# Nanobody substitutions against a DUF4440 domain protein

The target, a DUF4440 domain-containing protein from Hyphomonadaceae: MPDFSDIWDIEKQLWTGPAEEYDRLMAPHCVMVFPLPAGILKREKIIETVKLAPRWDHVEFDSETAVQSGEGTVTLAYVGRCLKDHDTYEAYCSSTYVKSDKGWQIVQHQQTPA

The starting nanobody: QVQLVETGGGLVQAGGSLRLSCAASGNISSIKTMGWFRQAPGKQRELVAAIYSSGSTKYADSVKGRFTISRDNTKGSVYLQMNSLKPEDTAVYYCAALTGYPFHPSDLYWGRGTQVTVSS

Predicted structure:
């Protein structure tokens, strides 16, 4: 049984959950890389964007892979497939988490559209 | 590309009212969500209110019951009616527009801001 199920749950919460969860789930120095025009976003702009936007209704992950580096770092890779009303989106994604006193927090995310 | 221009800021006495307007231009059909943020000196920029294309709204706790966001469905314009203003509402108010969803190839656009000053 992989011990990463809690990290995969966090990853889903970042796609579908409210902006208030991002304050808890993101590390202080988180960076995310999105396709243009969004580009490279840091913590403050990530939170501003999520506060404004509606959240995805559904997200499915496929081809899930998790790699642990030492005791406190896990990198996820997956295909994300998302639905909101009539809009769909698919991307190859990676995310990196570090363990802290507060649990696992995301430090890196990247999307490559399929 | 979207451009946003705010109007309606100014100086007002505590207890008074102001109405902010935001006009969008450019590719306005791509806008999914509009909203207002504010930034007081020395503080982080905070969400004040958002309105979705569905008509659903979201408000910061500090402004609930006093501020009302609305949207002109035909123009892509957004408005913020601010009632019962307090000195702590003093800030630069920014219009914002989002053309898509988070974790989607989209962009977040900002206006230049309009000053609101509430005197005691």
């Amino acid at each position: 049984m992989p011990d990463f199920s809690d990290i995969w749950d966090i990853e889903k919460q970042l796609w579908t959950g409210p902006a208030e969860e991002y304050d808890r789930l993101m590390a202080p120095h988180c960076v995310m890389v999105f396709p243009l025009p969004a580009g490279i976003l840091k913590r403050e702009k990530i939170i501003e964007t999520v506060k404004l936007a509606p959240r995805w209704d559904h997200v499915e992950f496929d081809s899930e892979t998790a790699v642990q580096s030492g005791e406190g770092t896990v990198t996820l890779a997956y295909v994300g497939r998302c639905l909101k009303d009539h809009d769909t989106y698919e991307a190859y994604c990676s995310s990196t988490y570090v363990k802290s006193d507060k649990g696992w927090q995301i430090v890196q995310h990247q999307q490559t559209p399929a | 590309q979207v451009q946003l221009v705010e109007t309606g800021g100014g100086l007002v006495q505590a207890g008074g009212s102001l109405r902010l307007s935001c006009a969008a231009s450019g590719n306005i059909s791509s806008i999914k969500t509009m909203g207002w943020f504010r930034q007081a000196p020395g503080k982080q920029r905070e969400l004040v209110a958002a309105i979705y294309s569905s008509g659903s709204t979201k408000y910061a706790d500090s402004v609930k019951g006093r501020f009302t966001i609305s949207r002109d469905n035909t123009k892509g314009s957004v408005y913020l009616q601010m009632n019962s203003l307090k000195p702590e509402d003093t800030a630069v108010y920014y219009c914002a527009a989002l053309t898509g969803y988070p974790f989607h190839p989209s962009d977040l656009y900002w206006g230049r801001g309009t000053q609101v000053t509430v005197s005691s």

The target site combined an exposed helix bearing Glu48, Lys51 and Leu52, a loop from Ala53 to Trp56, and a hydrophobic pocket lined by Leu14, Trp15, Tyr22, Met32 and Phe34. Target Lys84, Asp87 and Tyr89 lay alongside. The nanobody's framework rested against the helix, while CDR3, its third binding loop, reached into the pocket.

All structures and binding effects came from computation, and none was measured. Numbering is sequential along each chain. Each mutant was compared with the reference, the best design up to that point.

## 1. Gly35Arg

Gly35Arg in CDR1 lowered predicted affinity. The glycine had only grazed target Leu52, and the mutant could not be placed reliably on the target. There was probably too little room for a long, charged side chain.

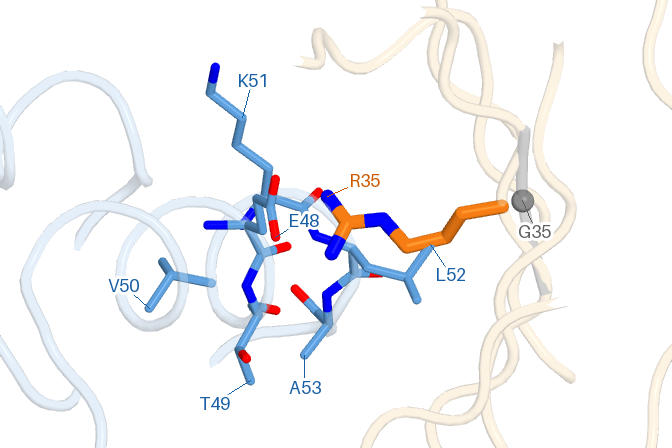
Gly35Arg is overlaid on the earlier pose, with the old residue gray, the new one orange and target Glu48 to Ala53 blue. Only one of the repeated predictions is pictured each time, with dashes for its possible hydrogen bonds; a bond that most other predictions lack is treated as absent in the text.

## 2. Tyr101Trp

Tyr101Trp in CDR3 left predicted affinity about the same and was not kept. Tryptophan preserved the tyrosine's packing against target Pro54, Trp56 and Lys84 but lost its contact and hydrogen bond with Asp87. The broader ring may have made up for the missing hydroxyl.

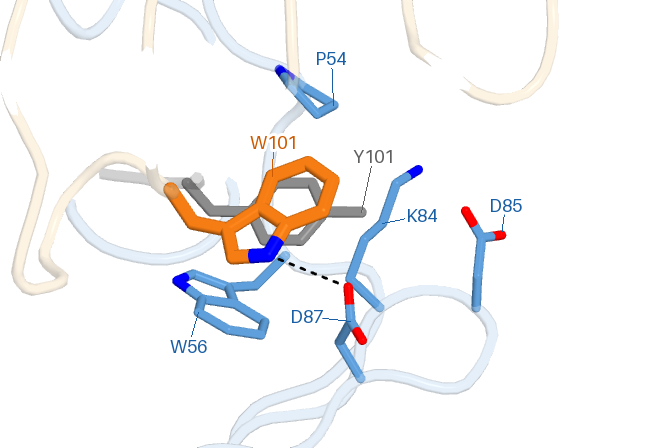
Tyr101Trp is shown with target Pro54, Trp56, Lys84 and Asp87.

## 3. Ala96Ser

The calculation was indifferent to Ala96Ser, at the base of CDR3, so alanine stayed. Both small side chains merely brushed target Leu52, and the added hydroxyl found no partner on the target.

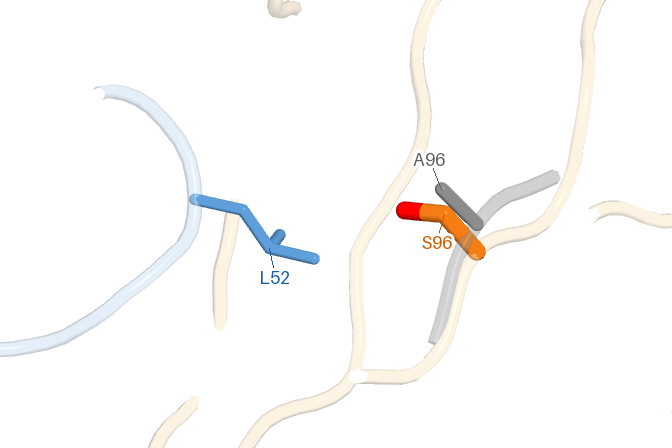
Ala96Ser is shown beside target Leu52.

## 4. Phe103Leu and His104Gly

Together, Phe103Leu and His104Gly in CDR3 were predicted to boost binding greatly, and this mutant became the reference. Leu103 retained target Leu14, Trp15 and Phe34, gave up Tyr22, Met32 and His109, and formed a backbone hydrogen bond to Trp56. His104 had leaned on target Trp56 and Tyr89, whereas glycine made only glancing contacts. Nearby, binder Pro102 exchanged packing against target Arg55 for a backbone hydrogen bond.

The loop may have settled into a better backbone fit, but this mutant alone could not show which substitution helped.

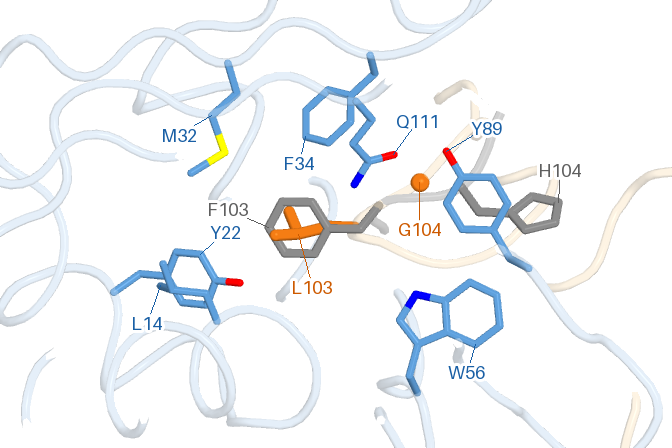
Phe103Leu and His104Gly are shown with target Leu14, Phe34, Trp56 and Tyr89.

## 5. Lys32Asn

Lys32Asn in CDR1 underperformed in silico. Lysine had formed a salt bridge with target Asp87, while the shorter, neutral asparagine made no lasting contact. Losing that charge pair was the likely cost.

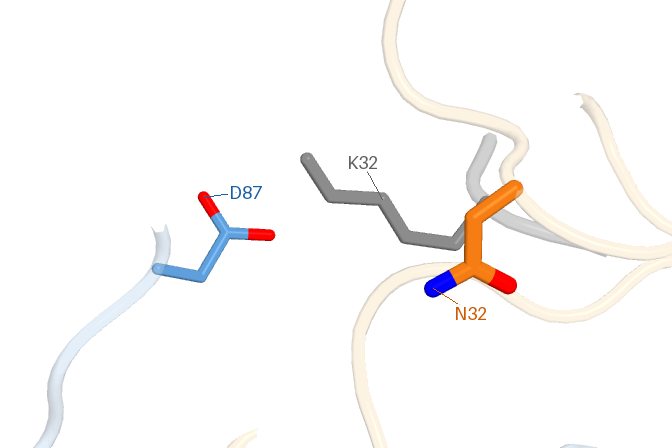
Lys32Asn appears with target Asp87.

## 6. Gly35Pro

The calculation disfavored Gly35Pro. The faint contact with target Leu52 vanished, and binder Thr33, Lys58 and Leu98 all lost contacts along the target helix, despite gains elsewhere. Proline restricts the backbone and lacks an amide hydrogen, so it may have distorted this face of the nanobody.

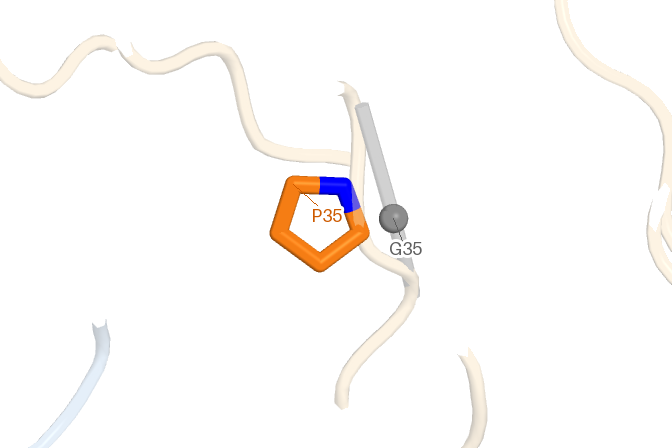
Gly35Pro is shown with the old binder overlaid on the new pose and no target residue near enough to draw.

## 7. Gly104Phe

Predicted affinity was much lower with Gly104Phe. Glycine had sat lightly against target Phe34, Ala38, Tyr89 and Gln111, and with phenylalanine no dependable binding geometry emerged. A bulky ring probably crowded the pocket entrance.

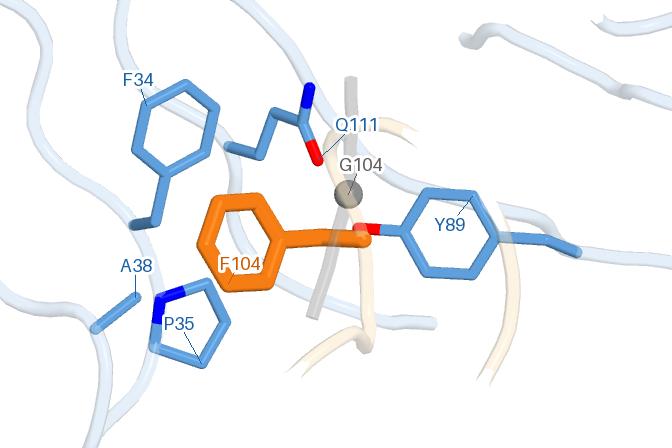
Gly104Phe is shown among target Phe34, Ala38, Tyr89 and Gln111.

## 8. Lys58Asp

Lys58Asp in CDR2 was predicted to diminish binding. Lysine had donated a hydrogen bond to the backbone of target Lys51, which an aspartate side chain cannot do, and no stable contact replaced it. Binder Leu103 also lost touch with target Leu14, so the cost may not have been purely local.

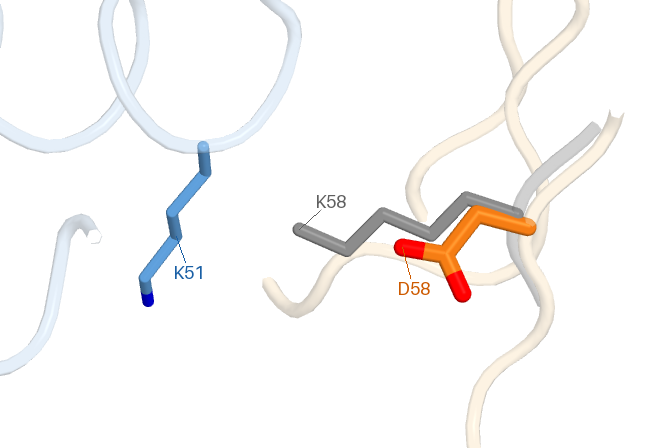
Lys58Asp appears beside target Lys51.

## 9. Tyr101Arg

Tyr101Arg gave lower predicted affinity. Arginine kept target Trp56 and reached Tyr89 and the Thr88 backbone, but left Pro54 and Lys84. It also formed a salt bridge with target Asp87 while binder Lys32 lost its own. The mutant thus seemed to swap one charge pair for another while sacrificing packing that both aromatic residues had supplied.

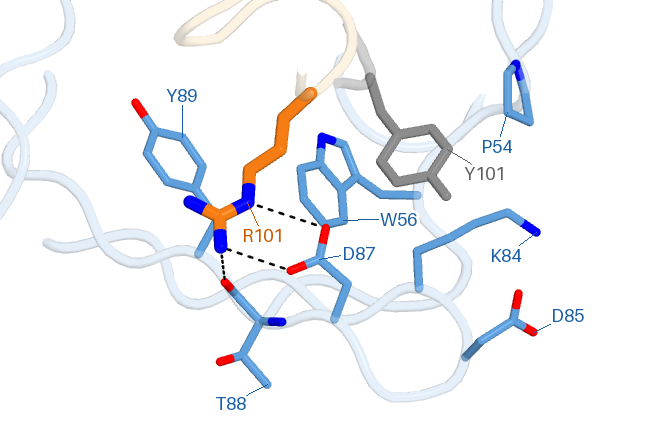
Tyr101Arg is shown with target Pro54, Trp56, Asp87 and Tyr89.

## 10. Lys32Arg

Lys32Arg was strongly disfavored by the calculation. Although the positive charge remained, the salt bridge with target Asp87 dwindled to a marginal contact. Binder Leu98 and Leu103 also lost target Thr49 and Leu14, respectively. Lysine's geometry apparently mattered along with its charge, though the contacts did not clearly explain why the penalty was so large.

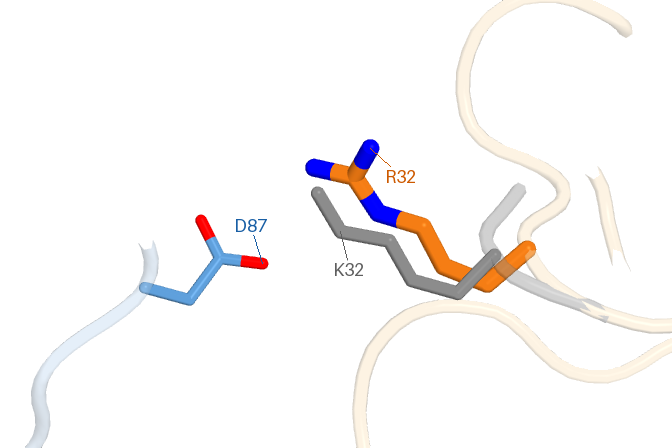
Lys32Arg is shown near target Asp87.

## 11. Thr33Ser

Thr33Ser in CDR1 outperformed the reference in silico and was carried forward. Threonine had rested against target Leu52, whereas serine hydrogen-bonded to that residue's backbone. Removing the methyl group plausibly let the hydroxyl turn toward the main chain. Binder Leu98 regained target Leu52 and binder Leu103 reached target His109, although the hydrogen bond from binder Lys58 was lost.

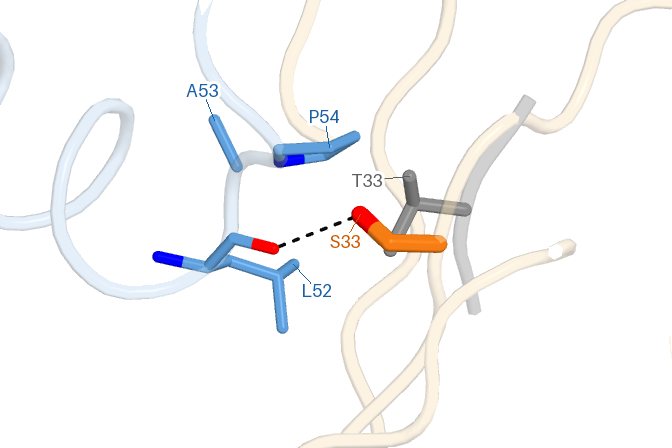
Thr33Ser appears with target Leu52, Ala53 and Pro54.

## 12. Leu98Thr and Gly104Pro

Combining Leu98Thr and Gly104Pro in CDR3 sharply lowered predicted affinity. Threonine kept leucine's contacts with target Leu52 and Ala53, and proline pressed against target Phe34. However, the backbone hydrogen bonds from binder Leu103 to target Trp56 and from binder Ser106 to target Ala38 disappeared. A loop stiffened by proline would fit those losses, but the two substitutions were not separated.

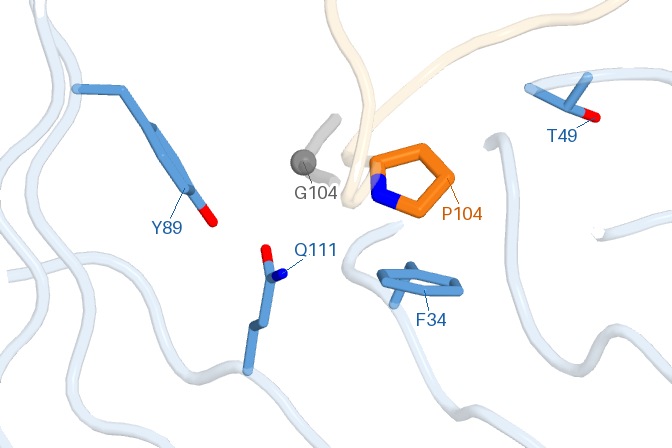
Gly104Pro is shown with target Phe34, Thr49, Tyr89 and Gln111.

## 13. Lys32Trp

Lys32Trp was predicted to diminish binding severely. Tryptophan gave up the salt bridge with target Asp87 and lay against target Pro54 and Lys84. Binder Tyr101 lost those same partners and its hydrogen bond to target Asp87, suggesting that the two rings competed for one surface.

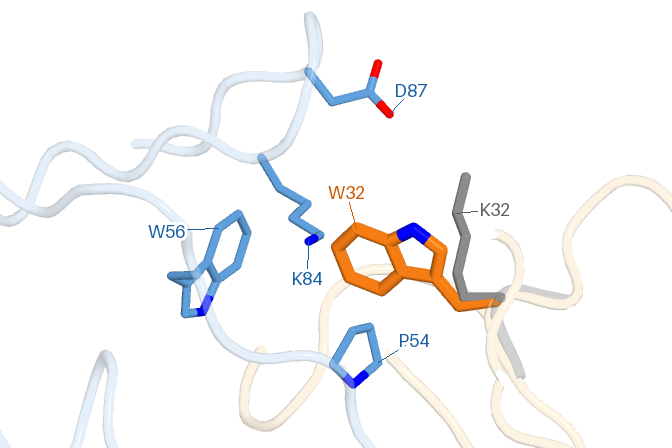
Lys32Trp appears among target Pro54, Trp56, Lys84 and Asp87.

## 14. Leu103Arg and Gly104Arg

The mutant with Leu103Arg and Gly104Arg underperformed by a wide margin in silico. Arg103 gained a salt bridge with target Glu11 and hydrogen bonds to His109 and Gln111, but lost Tyr22, Phe34 and the backbone bond to Trp56. Arg104 lay against target Trp56 and Tyr89. Burying charge in a hydrophobic pocket and crowding its entrance could both have contributed.

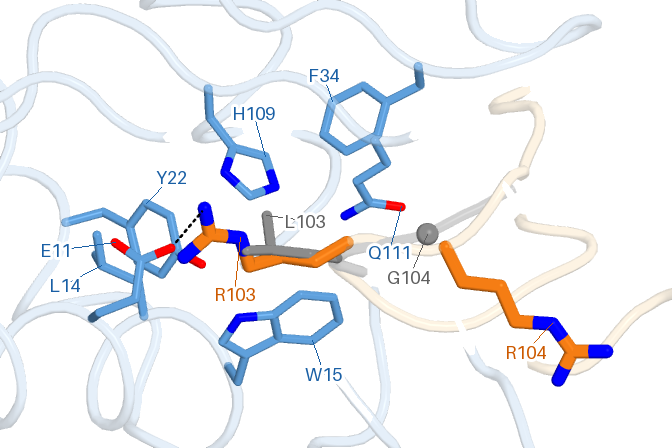
Leu103Arg and Gly104Arg are shown with target Glu11, Trp15, His109 and Gln111.

## 15. Ala50Asp

With Ala50Asp in CDR2, predicted affinity fell steeply. Aspartate made fuller contact with target Leu52 than alanine had, while binder Phe37 lost its contact with target Glu48. A carboxylate against leucine sheds water without gaining a polar partner, which probably explained the penalty.

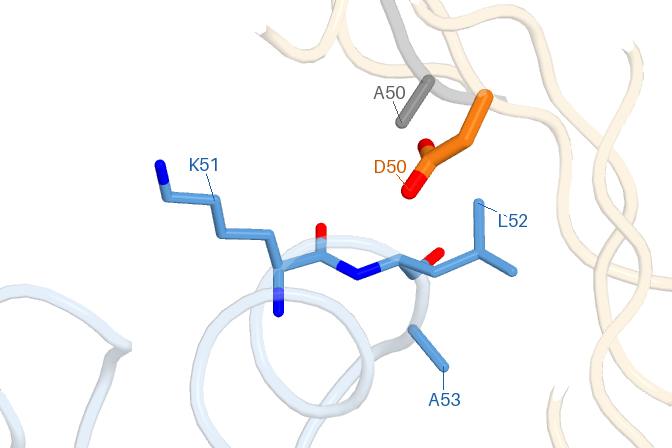
Ala50Asp appears beside target Lys51, Leu52 and Ala53.

## 16. Pro105Trp

The calculation heavily disfavored Pro105Trp in CDR3. Both residues rested on target Tyr89, so the contacts did not explain the result. Proline may have helped hold the loop in shape.

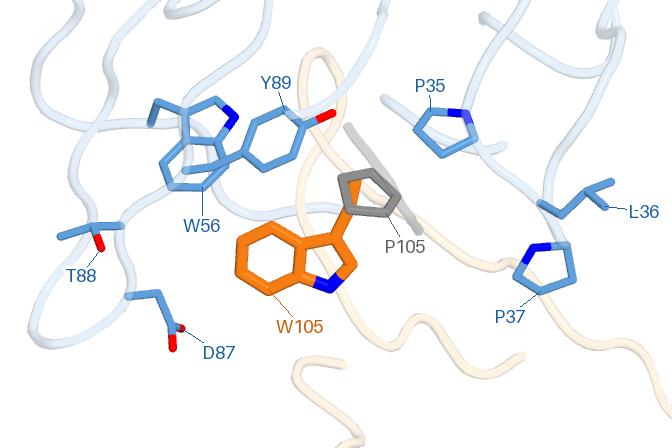
Pro105Trp is shown with target Pro35, Pro37, Trp56 and Tyr89.

## 17. Leu103Phe and Gly104Arg

Leu103Phe with Gly104Arg gave much lower predicted affinity. Phenylalanine added target Met32 and a backbone hydrogen bond to Gln111, but the bond to Trp56 was lost. Arg104 again lay against target Trp56 and Tyr89, and binder Pro102 lost target Thr49 and its hydrogen bond to Arg55. The same losses had occurred in mutant 14, casting suspicion on the shared arginine.

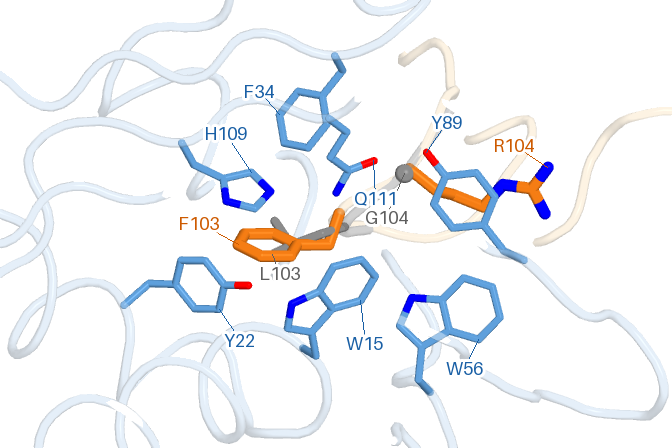
Leu103Phe and Gly104Arg appear with target Trp15, Phe34, Trp56 and Tyr89.

## 18. Leu103Phe

Leu103Phe alone gave much higher predicted affinity and was kept. The ring retained leucine's partners, target Leu14, Trp15, Tyr22, Phe34 and His109, and added Met32, while its backbone bonded to both Trp56 and Gln111. Better filling of the pocket apparently outweighed contacts lost at binder Leu98 and Pro102.

This mutant differed from mutant 17 only at position 104, isolating arginine as the liability there. It also suggested that the gain in mutant 4 had come from His104Gly, which masked a cost from Phe103Leu.

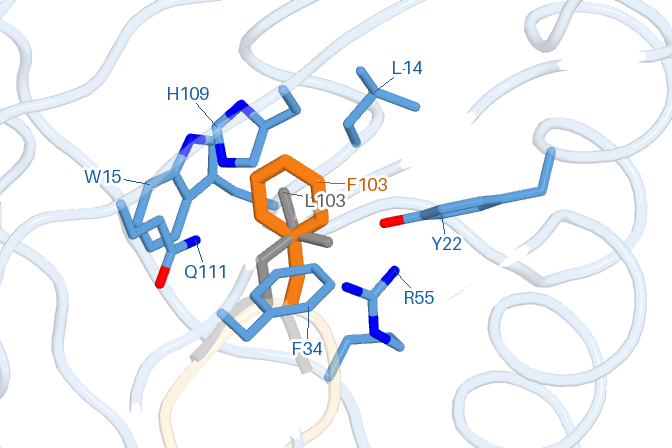
Leu103Phe is shown among target Leu14, Trp15, Tyr22, Phe34 and Gln111.

## The final design and the target's preferences

The best design overall: QVQLVETGGGLVQAGGSLRLSCAASGNISSIKSMGWFRQAPGKQRELVAAIYSSGSTKYADSVKGRFTISRDNTKGSVYLQMNSLKPEDTAVYYCAALTGYPFGPSDLYWGRGTQVTVSS

It differed from the start only by Thr33Ser and His104Gly, yet its predicted affinity was far higher, and its interface was modelled with confidence.

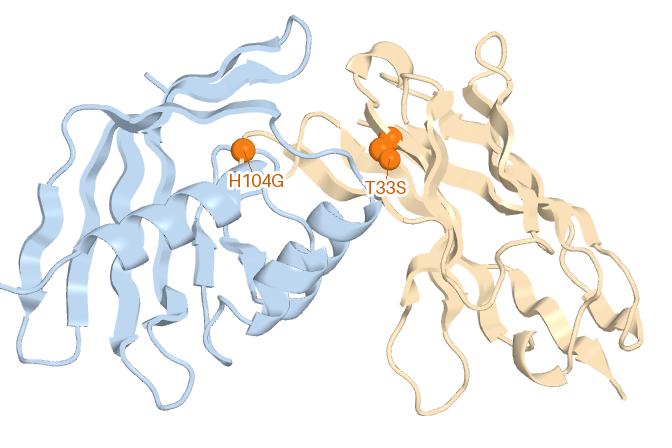
The final complex is shown with the target pale blue, the binder pale orange, and Thr33Ser and His104Gly as orange spheres.

The predictions favored a CDR3 that filled the hydrophobic pocket with Phe103, followed by a small, flexible Gly104, with backbone hydrogen bonds to target Trp56, Gln111 and Ala38. Binder position 101 accepted either tyrosine or tryptophan, while position 105 preferred proline to tryptophan.

Outside that loop, they favored binder Lys32 paired with target Asp87, a small hydroxyl at binder position 33 for the backbone of target Leu52, and lysine over aspartate at binder position 58. Small, uncharged Gly35 and Ala50 suited the binder face beside the helix. Framework Phe37, Arg45 and Trp110 met target Glu48 but were never varied.

The changes to avoid, by these predictions, were bulk at binder position 104, arginine or proline at 35, negative charge at 50, arginine at 101, and replacement of Lys32, even by arginine.